Scientist: This site on bacterial shikimate kinase mixes hydrophobic patches with glutamates, arginines and exposed backbone. How does a nanobody cover such a surface without stranding its polar groups?

The target is MACGMVKEAFLAEDLATLRASLPPAPAPLAHPYLIVVSGLPGSGKSTFSRRLAQRVPVLLMESDALRKALFGTPTHSLAESTRLFRAIHALVEEHLQRGIPVLLDATNLQETHREPLYAIAERTRASLILVWVEAPEEVVRQRLEKRMRREDSTDLSDATWEVYLRMRATAERPHRPHFVVDTSRDITPVLEKIARLVRRMSGGR

The starting nanobody, numbered sequentially rather than by an antibody scheme, is QVQLQESGGGLVQAGGSLRLSCAASGSTISDGLITWYRQAPGKQREWVATMFSLGLIAYASSVEGRFTLSRDNAKNTVYLQMNSLKPEDTAVYYCNLLDFGEEYWGQGTQVTVSS

Predicted structure:
Amino acid sequence: MACGMVKEAFLAEDLATLRASLPPAPAPLAHPYLIVVSGLPGSGKSTFSRRLAQRVPVLLMESDALRKALFGTPTHSLAESTRLFRAIHALVEEHLQRGIPVLLDATNLQETHREPLYAIAERTRASLILVWVEAPEEVVRQRLEKRMRREDSTDLSDATWEVYLRMRATAERPHRPHFVVDTSRDITPVLEKIARLVRRMSGGR
Amino acid sequence: QVQLQESGGGLVQAGGSLRLSCAASGSTISDGLITWYRQAPGKQREWVATMFSLGLIAYASSVEGRFTLSRDNAKNTVYLQMNSLKPEDTAVYYCNLLDFGEEYWGQGTQVTVSS
């Protein structure tokens, strides 16, 4: 090994760790669905995801929680993210193969990063639902600044907004049909619309 | 009807190699999860390796670096290349397919590694 790295050596262990951290799965469905929720930091993605999970049966996979479970104190480096998402993709596939509907709450800001999930949905015959969560820039900035003040660090406050700006520069909405959710408004109507669609897709009507 | 047929087992000296095959009919092997298990006499069935549909492979620590899982989609077949075999690898090896909520098993193929 030229660089001393052992690539796929971690996958089995990472899967075991992540499986142990998941909430209880819902009952299997004959026709499972995969809901992929994407959005920039401060967009309200996690709030949206948790509220949708209360309306439809789904195993909620939050990439931030899984990252913390696997690494403890995340660095958010490229190497860390690559390792995490390999395990997340495997985890999503194994649950969908068992008929367990999944909601993946992840940043997933570029189409190329979402394409593996599209392929998994196709191969597992799961219905794919894409949701892009956003908020006006001013609202995001206020949310991120409030979060940093509670953390009692001005350096973290600047870094978080700077991270948002960098991610926004390369962010791409899905190139496939998707819902757009503006979390600065009342999201209840769009939550109900998506929940109705999900029930129709899973009920075999 | 889905059927899995393992082959390639046999008797080999320690340090040798074998290649097991799992050929599927009635289902497309690339659409599901392919797992190899093994069971030695008097022991519980042991997980060996799983291939995910996008090409990720997870190996048990006892075989990592020695065993390689691969797939030939045109032949609808998965291979387990076993190198540097040890007497501890002696077992019946089973191929398993999990596809759209259904689990299928082959009949198994015997691998015997002599010292």

Colleague: The structures here are models, so every effect on binding is a prediction, not a measurement. The nanobody lies across helices carrying target E93, E94, Q97, R98 and R123. Each design changes the template, meaning the best design so far, and is compared with it.

Scientist: What does L98M in CDR3 do?

Colleague: It is predicted to destabilize the complex sharply. Binder L98 rests against target Q97 and R98, whereas the methionine version has no reliable pose. Both are hydrophobic, so leucine's branched shape may matter.

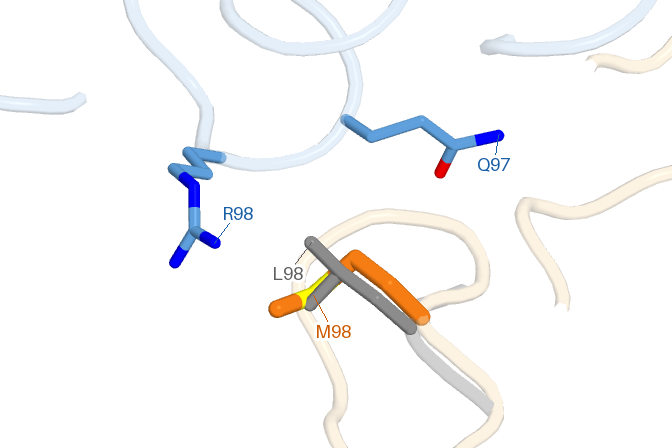
L98M beside target Q97 and R98, with the old side chain gray, the new one orange and target residues blue. In every panel, a dashed line is a polar contact in that particular model; the text goes by what most predictions agree on, which may be fewer bonds.

Scientist: And F52Y+F100Y, in CDR2 and CDR3?

Colleague: The pair is predicted to stabilize the complex and becomes the template. Binder Y52 keeps phenylalanine's packing on target L15, A90 and E93, adding a hydrogen bond to E94. Binder Y100 retains its contacts with target Q97 and R125, reaches T124 and hydrogen-bonds to H31. Either hydroxyl could be helping.

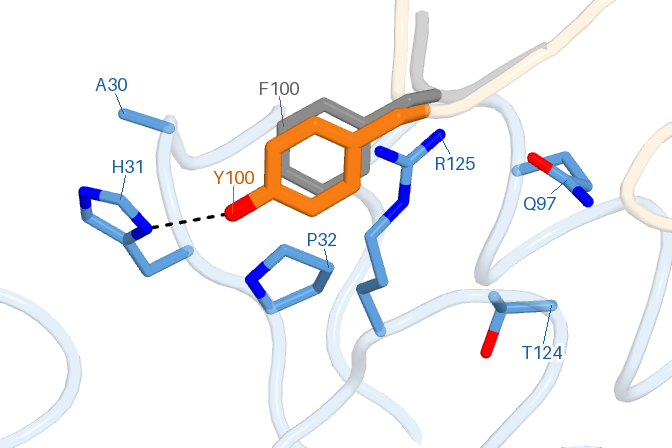
F100Y with target A30, H31, P32, Q97, T124 and R125.

Scientist: What about G32Y+Y100P?

Colleague: A large destabilization is predicted, with no dependable pose. Binder G32 in CDR1 only grazes target E93 and Q97, and tyrosine might crowd that spot. Proline at 100 removes both the ring and the backbone NH, so either change could be responsible.

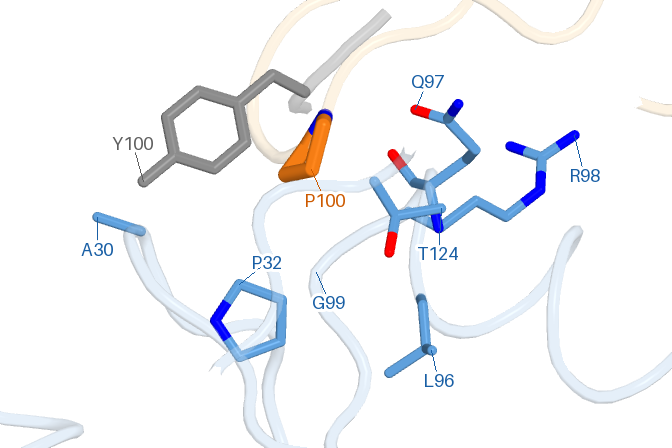
Y100P near target P32, Q97, R98 and T124.

Scientist: How does L98N fare?

Colleague: It is predicted to destabilize the complex greatly, leaving the pose uncertain. Asparagine is shorter and more polar, and probably cannot reproduce leucine's fit against target Q97 and R98.

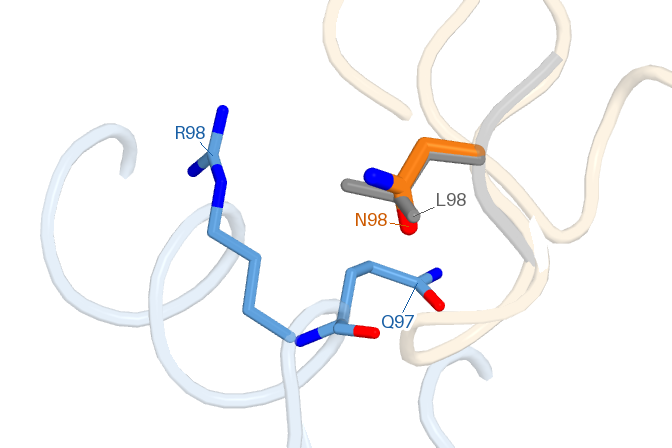
L98N overlaid on the template's pose, with target Q97 and R98.

Scientist: And L33D in CDR1?

Colleague: Strong destabilization is predicted, and no trustworthy pose emerges. Binder L33 lies on target E93, E94 and Q97. Aspartate would give up that hydrophobic cover and bring negative charge near the glutamates.

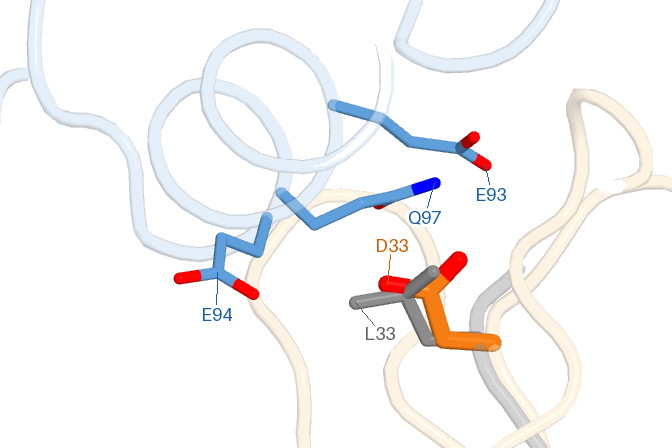
L33D overlaid on the template's pose, with target E93, E94 and Q97.

Scientist: What happens with G101R in CDR3?

Colleague: This is predicted to stabilize the complex substantially, and it joins the template. Glycine offers a backbone hydrogen bond to target Q97. Arginine keeps it, packs along target L29, R98 and G99, and hydrogen-bonds to the L29 backbone. Its reach seems to recruit more surface, although contacts with target A9 and L15 slip away elsewhere.

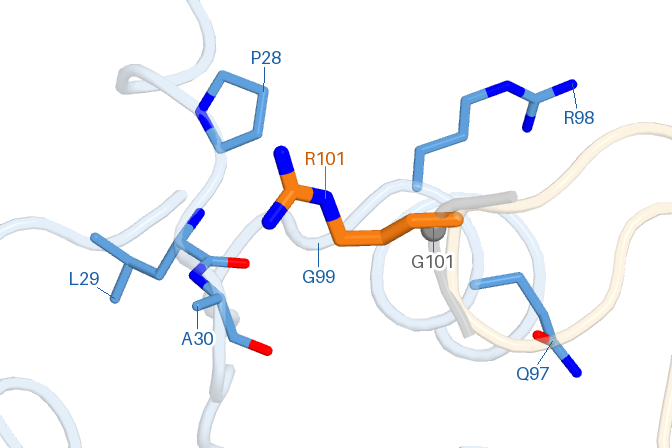
G101R with target L29, Q97, R98 and G99.

Scientist: How about L33H+L56M?

Colleague: Together they are predicted to destabilize the complex severely, with no convincing pose. Histidine puts a polar ring where leucine covers target E93, E94 and Q97. Methionine replaces a CDR2 leucine touching target L11 and R86. Their effects cannot be separated.

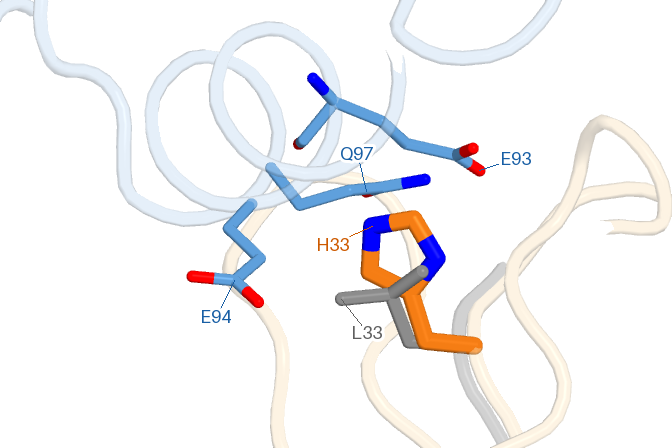
L33H overlaid on the template's pose, with target E93, E94 and Q97.

Scientist: And Y52P+A58V in CDR2?

Colleague: The prediction is a much less stable complex, with an unresolved pose. Proline removes the ring lying on target A90, E93 and E94, along with its hydrogen bond. Valine adds bulk where alanine meets target L11. Either might upset the fit.

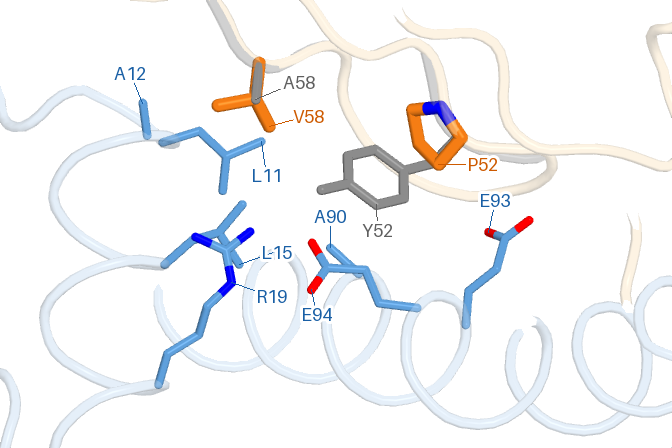
Y52P+A58V overlaid on the template's pose, with target L11, A12, A90, E93 and E94.

Scientist: What comes of Y52F+S53K?

Colleague: It is predicted to destabilize the complex heavily, and the pose is unreliable. Phenylalanine lacks the hydroxyl that meets target E94. Binder S53 hydrogen-bonds to target E93 through side chain and backbone, and to R123 through backbone. Lysine could be too long there, or repelled by R123.

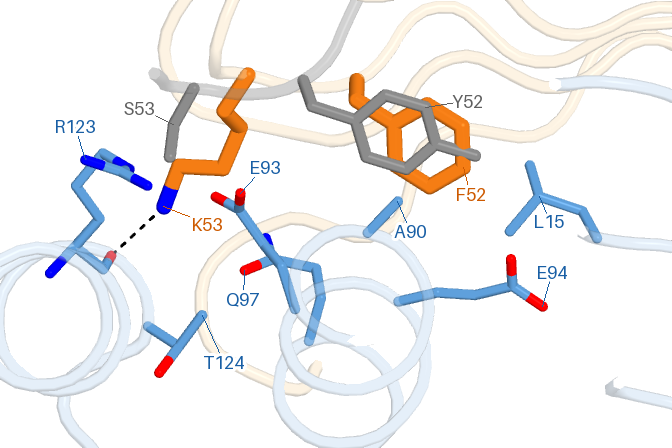
Y52F+S53K with target A90, E93, E94 and R123.

Scientist: What about L54H+Y59F, also in CDR2?

Colleague: Again a large destabilization is predicted, without a credible pose. Binder L54 sits on hydrophobic target P116, A119 and I120, which may suit histidine poorly. Binder Y59 only brushes target A12, but its contribution is not isolated.

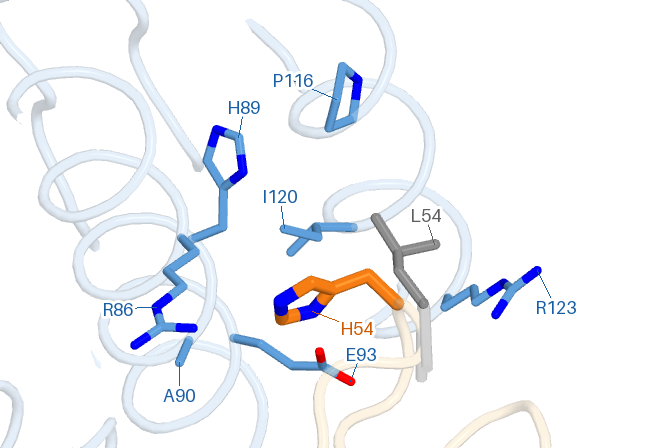
L54H overlaid on the template's pose, with target P116, I120 and R123.

Scientist: And R101S?

Colleague: Serine is predicted to destabilize the complex greatly. The backbone bond to target Q97 survives, but the contacts with L29, R98 and G99 vanish. As with glycine, the backbone alone seems a poor substitute for arginine's reach.

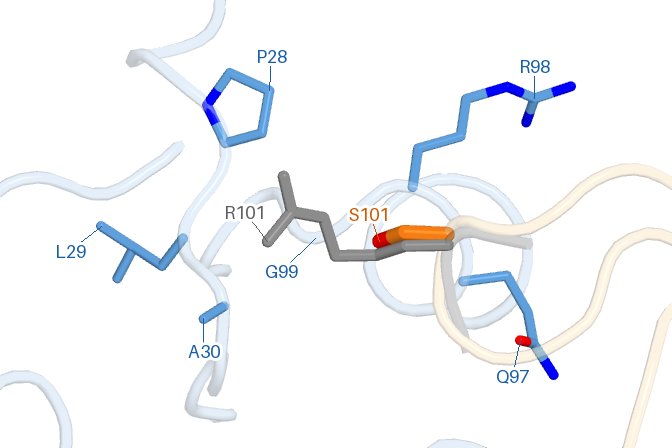
R101S with target L29, Q97, R98 and G99.

Scientist: What does Y52R do?

Colleague: It is predicted to destabilize the complex sharply, and the nanobody docks differently. Arginine might seem a natural partner for target E93 and E94, where tyrosine sits. Instead it hydrogen-bonds to the backbone of target A30, L96, T124 and R125, and lies against P32 and R98. Complementary charge apparently cannot replace the ring.

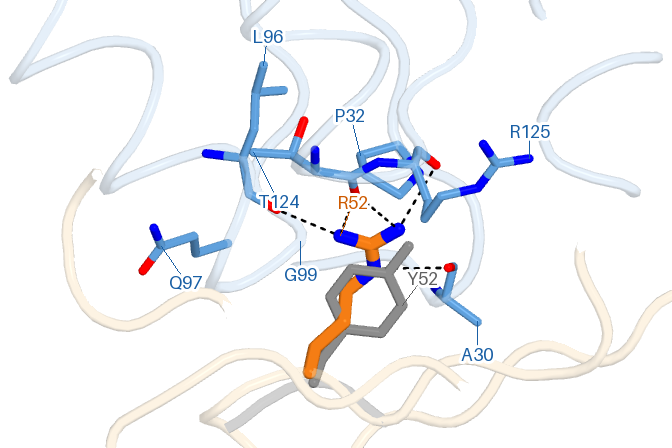
Y52R, with the old binder overlaid on the new pose, near target A30, L96, T124 and R125.

Scientist: How does L98E fare?

Colleague: Severe destabilization is predicted, with no settled pose. Glutamate could in principle pair with target R98, but losing leucine's fit against Q97 and R98 probably costs more.

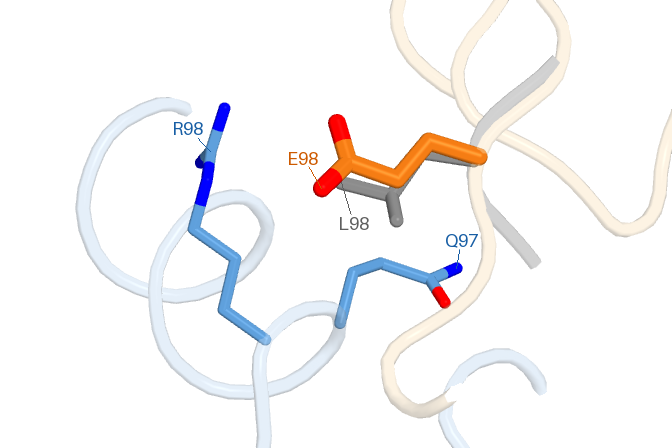
L98E overlaid on the template's pose, with target Q97 and R98.

Scientist: And G32T+L98Y?

Colleague: This is predicted to destabilize the complex, though less drastically. Threonine, like glycine, hardly meets the target. Binder Y98 preserves the packing on target Q97 and R98 and adds a hydrogen bond to R98. Contacts shift elsewhere, with binder Y100 losing its bonds to target A30 and H31. Neither change can be singled out.

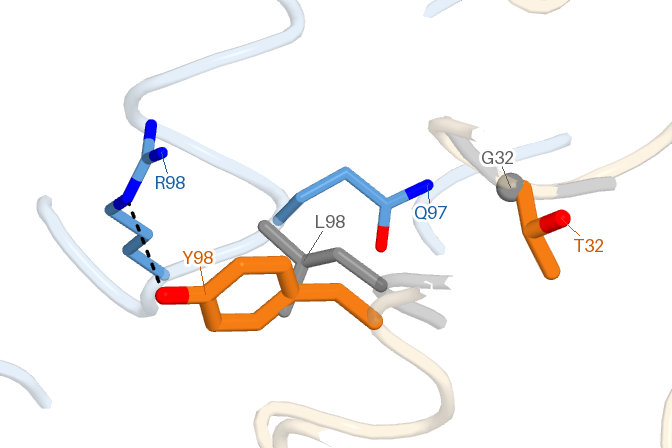
G32T+L98Y with target Q97 and R98.

Scientist: What about L54W?

Colleague: The complex is predicted to be far less stable. Tryptophan still touches target P116 and A119 but loses I120, and neighboring binder S53 loses its backbone bond to target R123. The larger ring probably seats poorly and displaces the loop.

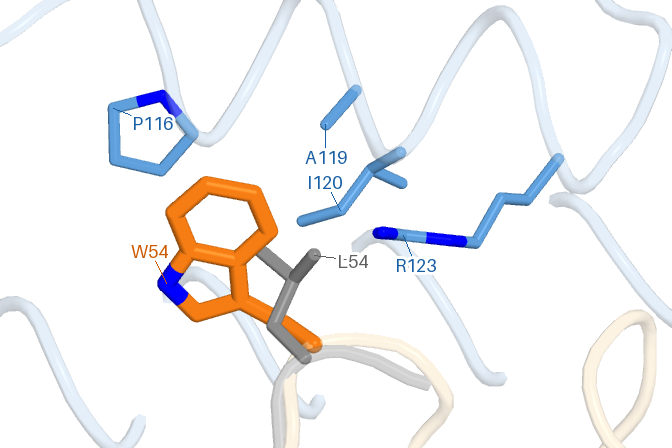
L54W with target P116, A119, I120 and R123.

Scientist: And Y52F by itself?

Colleague: It is predicted to destabilize the complex. Phenylalanine packs on target L15, A90 and E93 but gives up E94, suggesting that tyrosine's hydroxyl is useful. Since the pose holds here, S53K probably accounts for the deeper loss in Y52F+S53K.

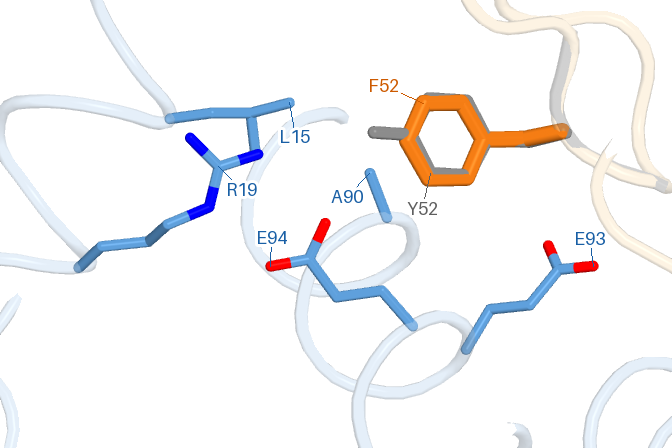
Y52F with target L15, A90, E93 and E94.

Scientist: What happens with D99I in CDR3?

Colleague: It is predicted to stabilize the complex and enters the template. Aspartate's salt bridge to target R125 disappears, and isoleucine only skims Q97, so the local contacts do not explain the gain. The loops may settle better, since binder Y52, Y100 and R101 pick up target L15, T124 and P32 respectively, though other contacts are lost.

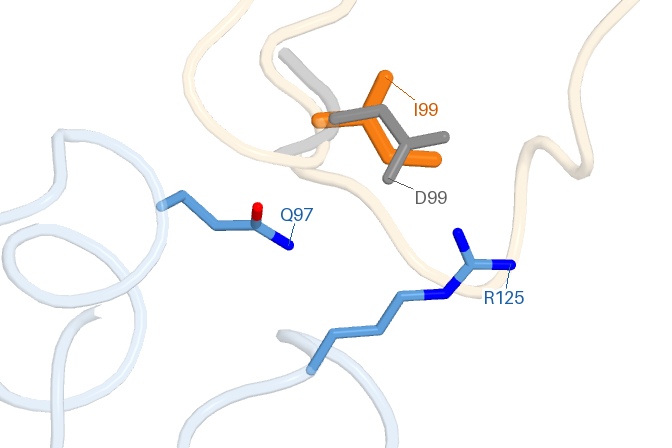
D99I with target Q97 and R125.

Scientist: And S30W in CDR1?

Colleague: Predicted stability is essentially unchanged, so the template keeps serine. Binder S30 makes a backbone hydrogen bond to target R123, whereas tryptophan merely grazes that residue. Elsewhere a contact with target L11 appears and one with A12 goes.

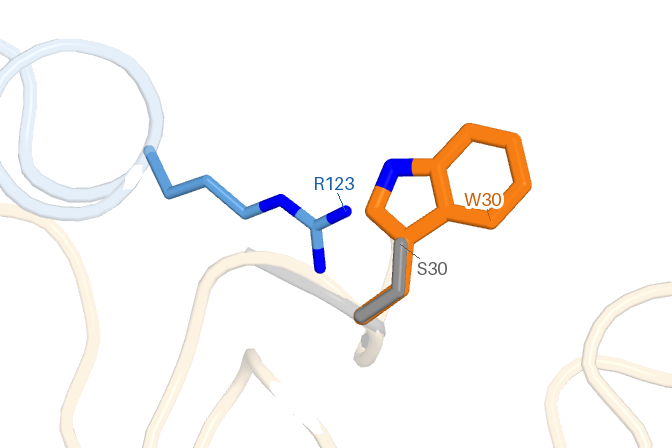
S30W with target R123.

Scientist: Which design comes out best overall?

Colleague: F52Y+D99I+F100Y+G101R, which is predicted to form a much more stable complex than the start, with a confidently modeled interface.

Its sequence is QVQLQESGGGLVQAGGSLRLSCAASGSTISDGLITWYRQAPGKQREWVATMYSLGLIAYASSVEGRFTLSRDNAKNTVYLQMNSLKPEDTAVYYCNLLIYREEYWGQGTQVTVSS

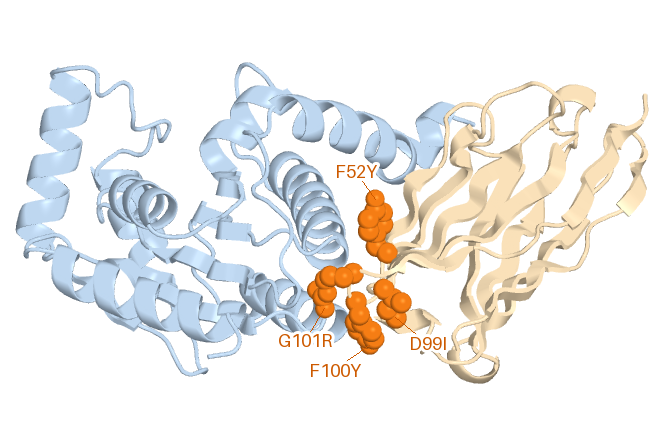
The whole final complex, with the target pale blue, the binder pale orange and side chains that differ from the start as orange spheres.

Scientist: So what does this target want from a binder?

Colleague: The predictions favor well-fitted hydrophobic side chains edged with hydrogen bonds. That means binder leucines at 33 over target E93 and E94, at 98 against Q97 and R98, and at 54 on P116, A119 and I120. They favor tyrosine at binder 52, bonding to target E94, and a small serine at 53, tying into E93 and R123.

In CDR3, binder 100 and 101 anchor to target Q97 through their backbones. Tyrosine at 100 covers target T124 and R125, though its advantage over phenylalanine is not isolated. Arginine at 101 reaches exposed target backbone, at L96 and T124 in the final model. Isoleucine is preferred to aspartate at binder 99, and position 30 tolerates bulk.

The predictions argue against acids at binder 33 or 98, an oversized ring at 54, a short side chain at 101 and, less certainly, prolines at 52 or 100. Above all, they discourage trading a fitted side chain for a hoped-for charge pair.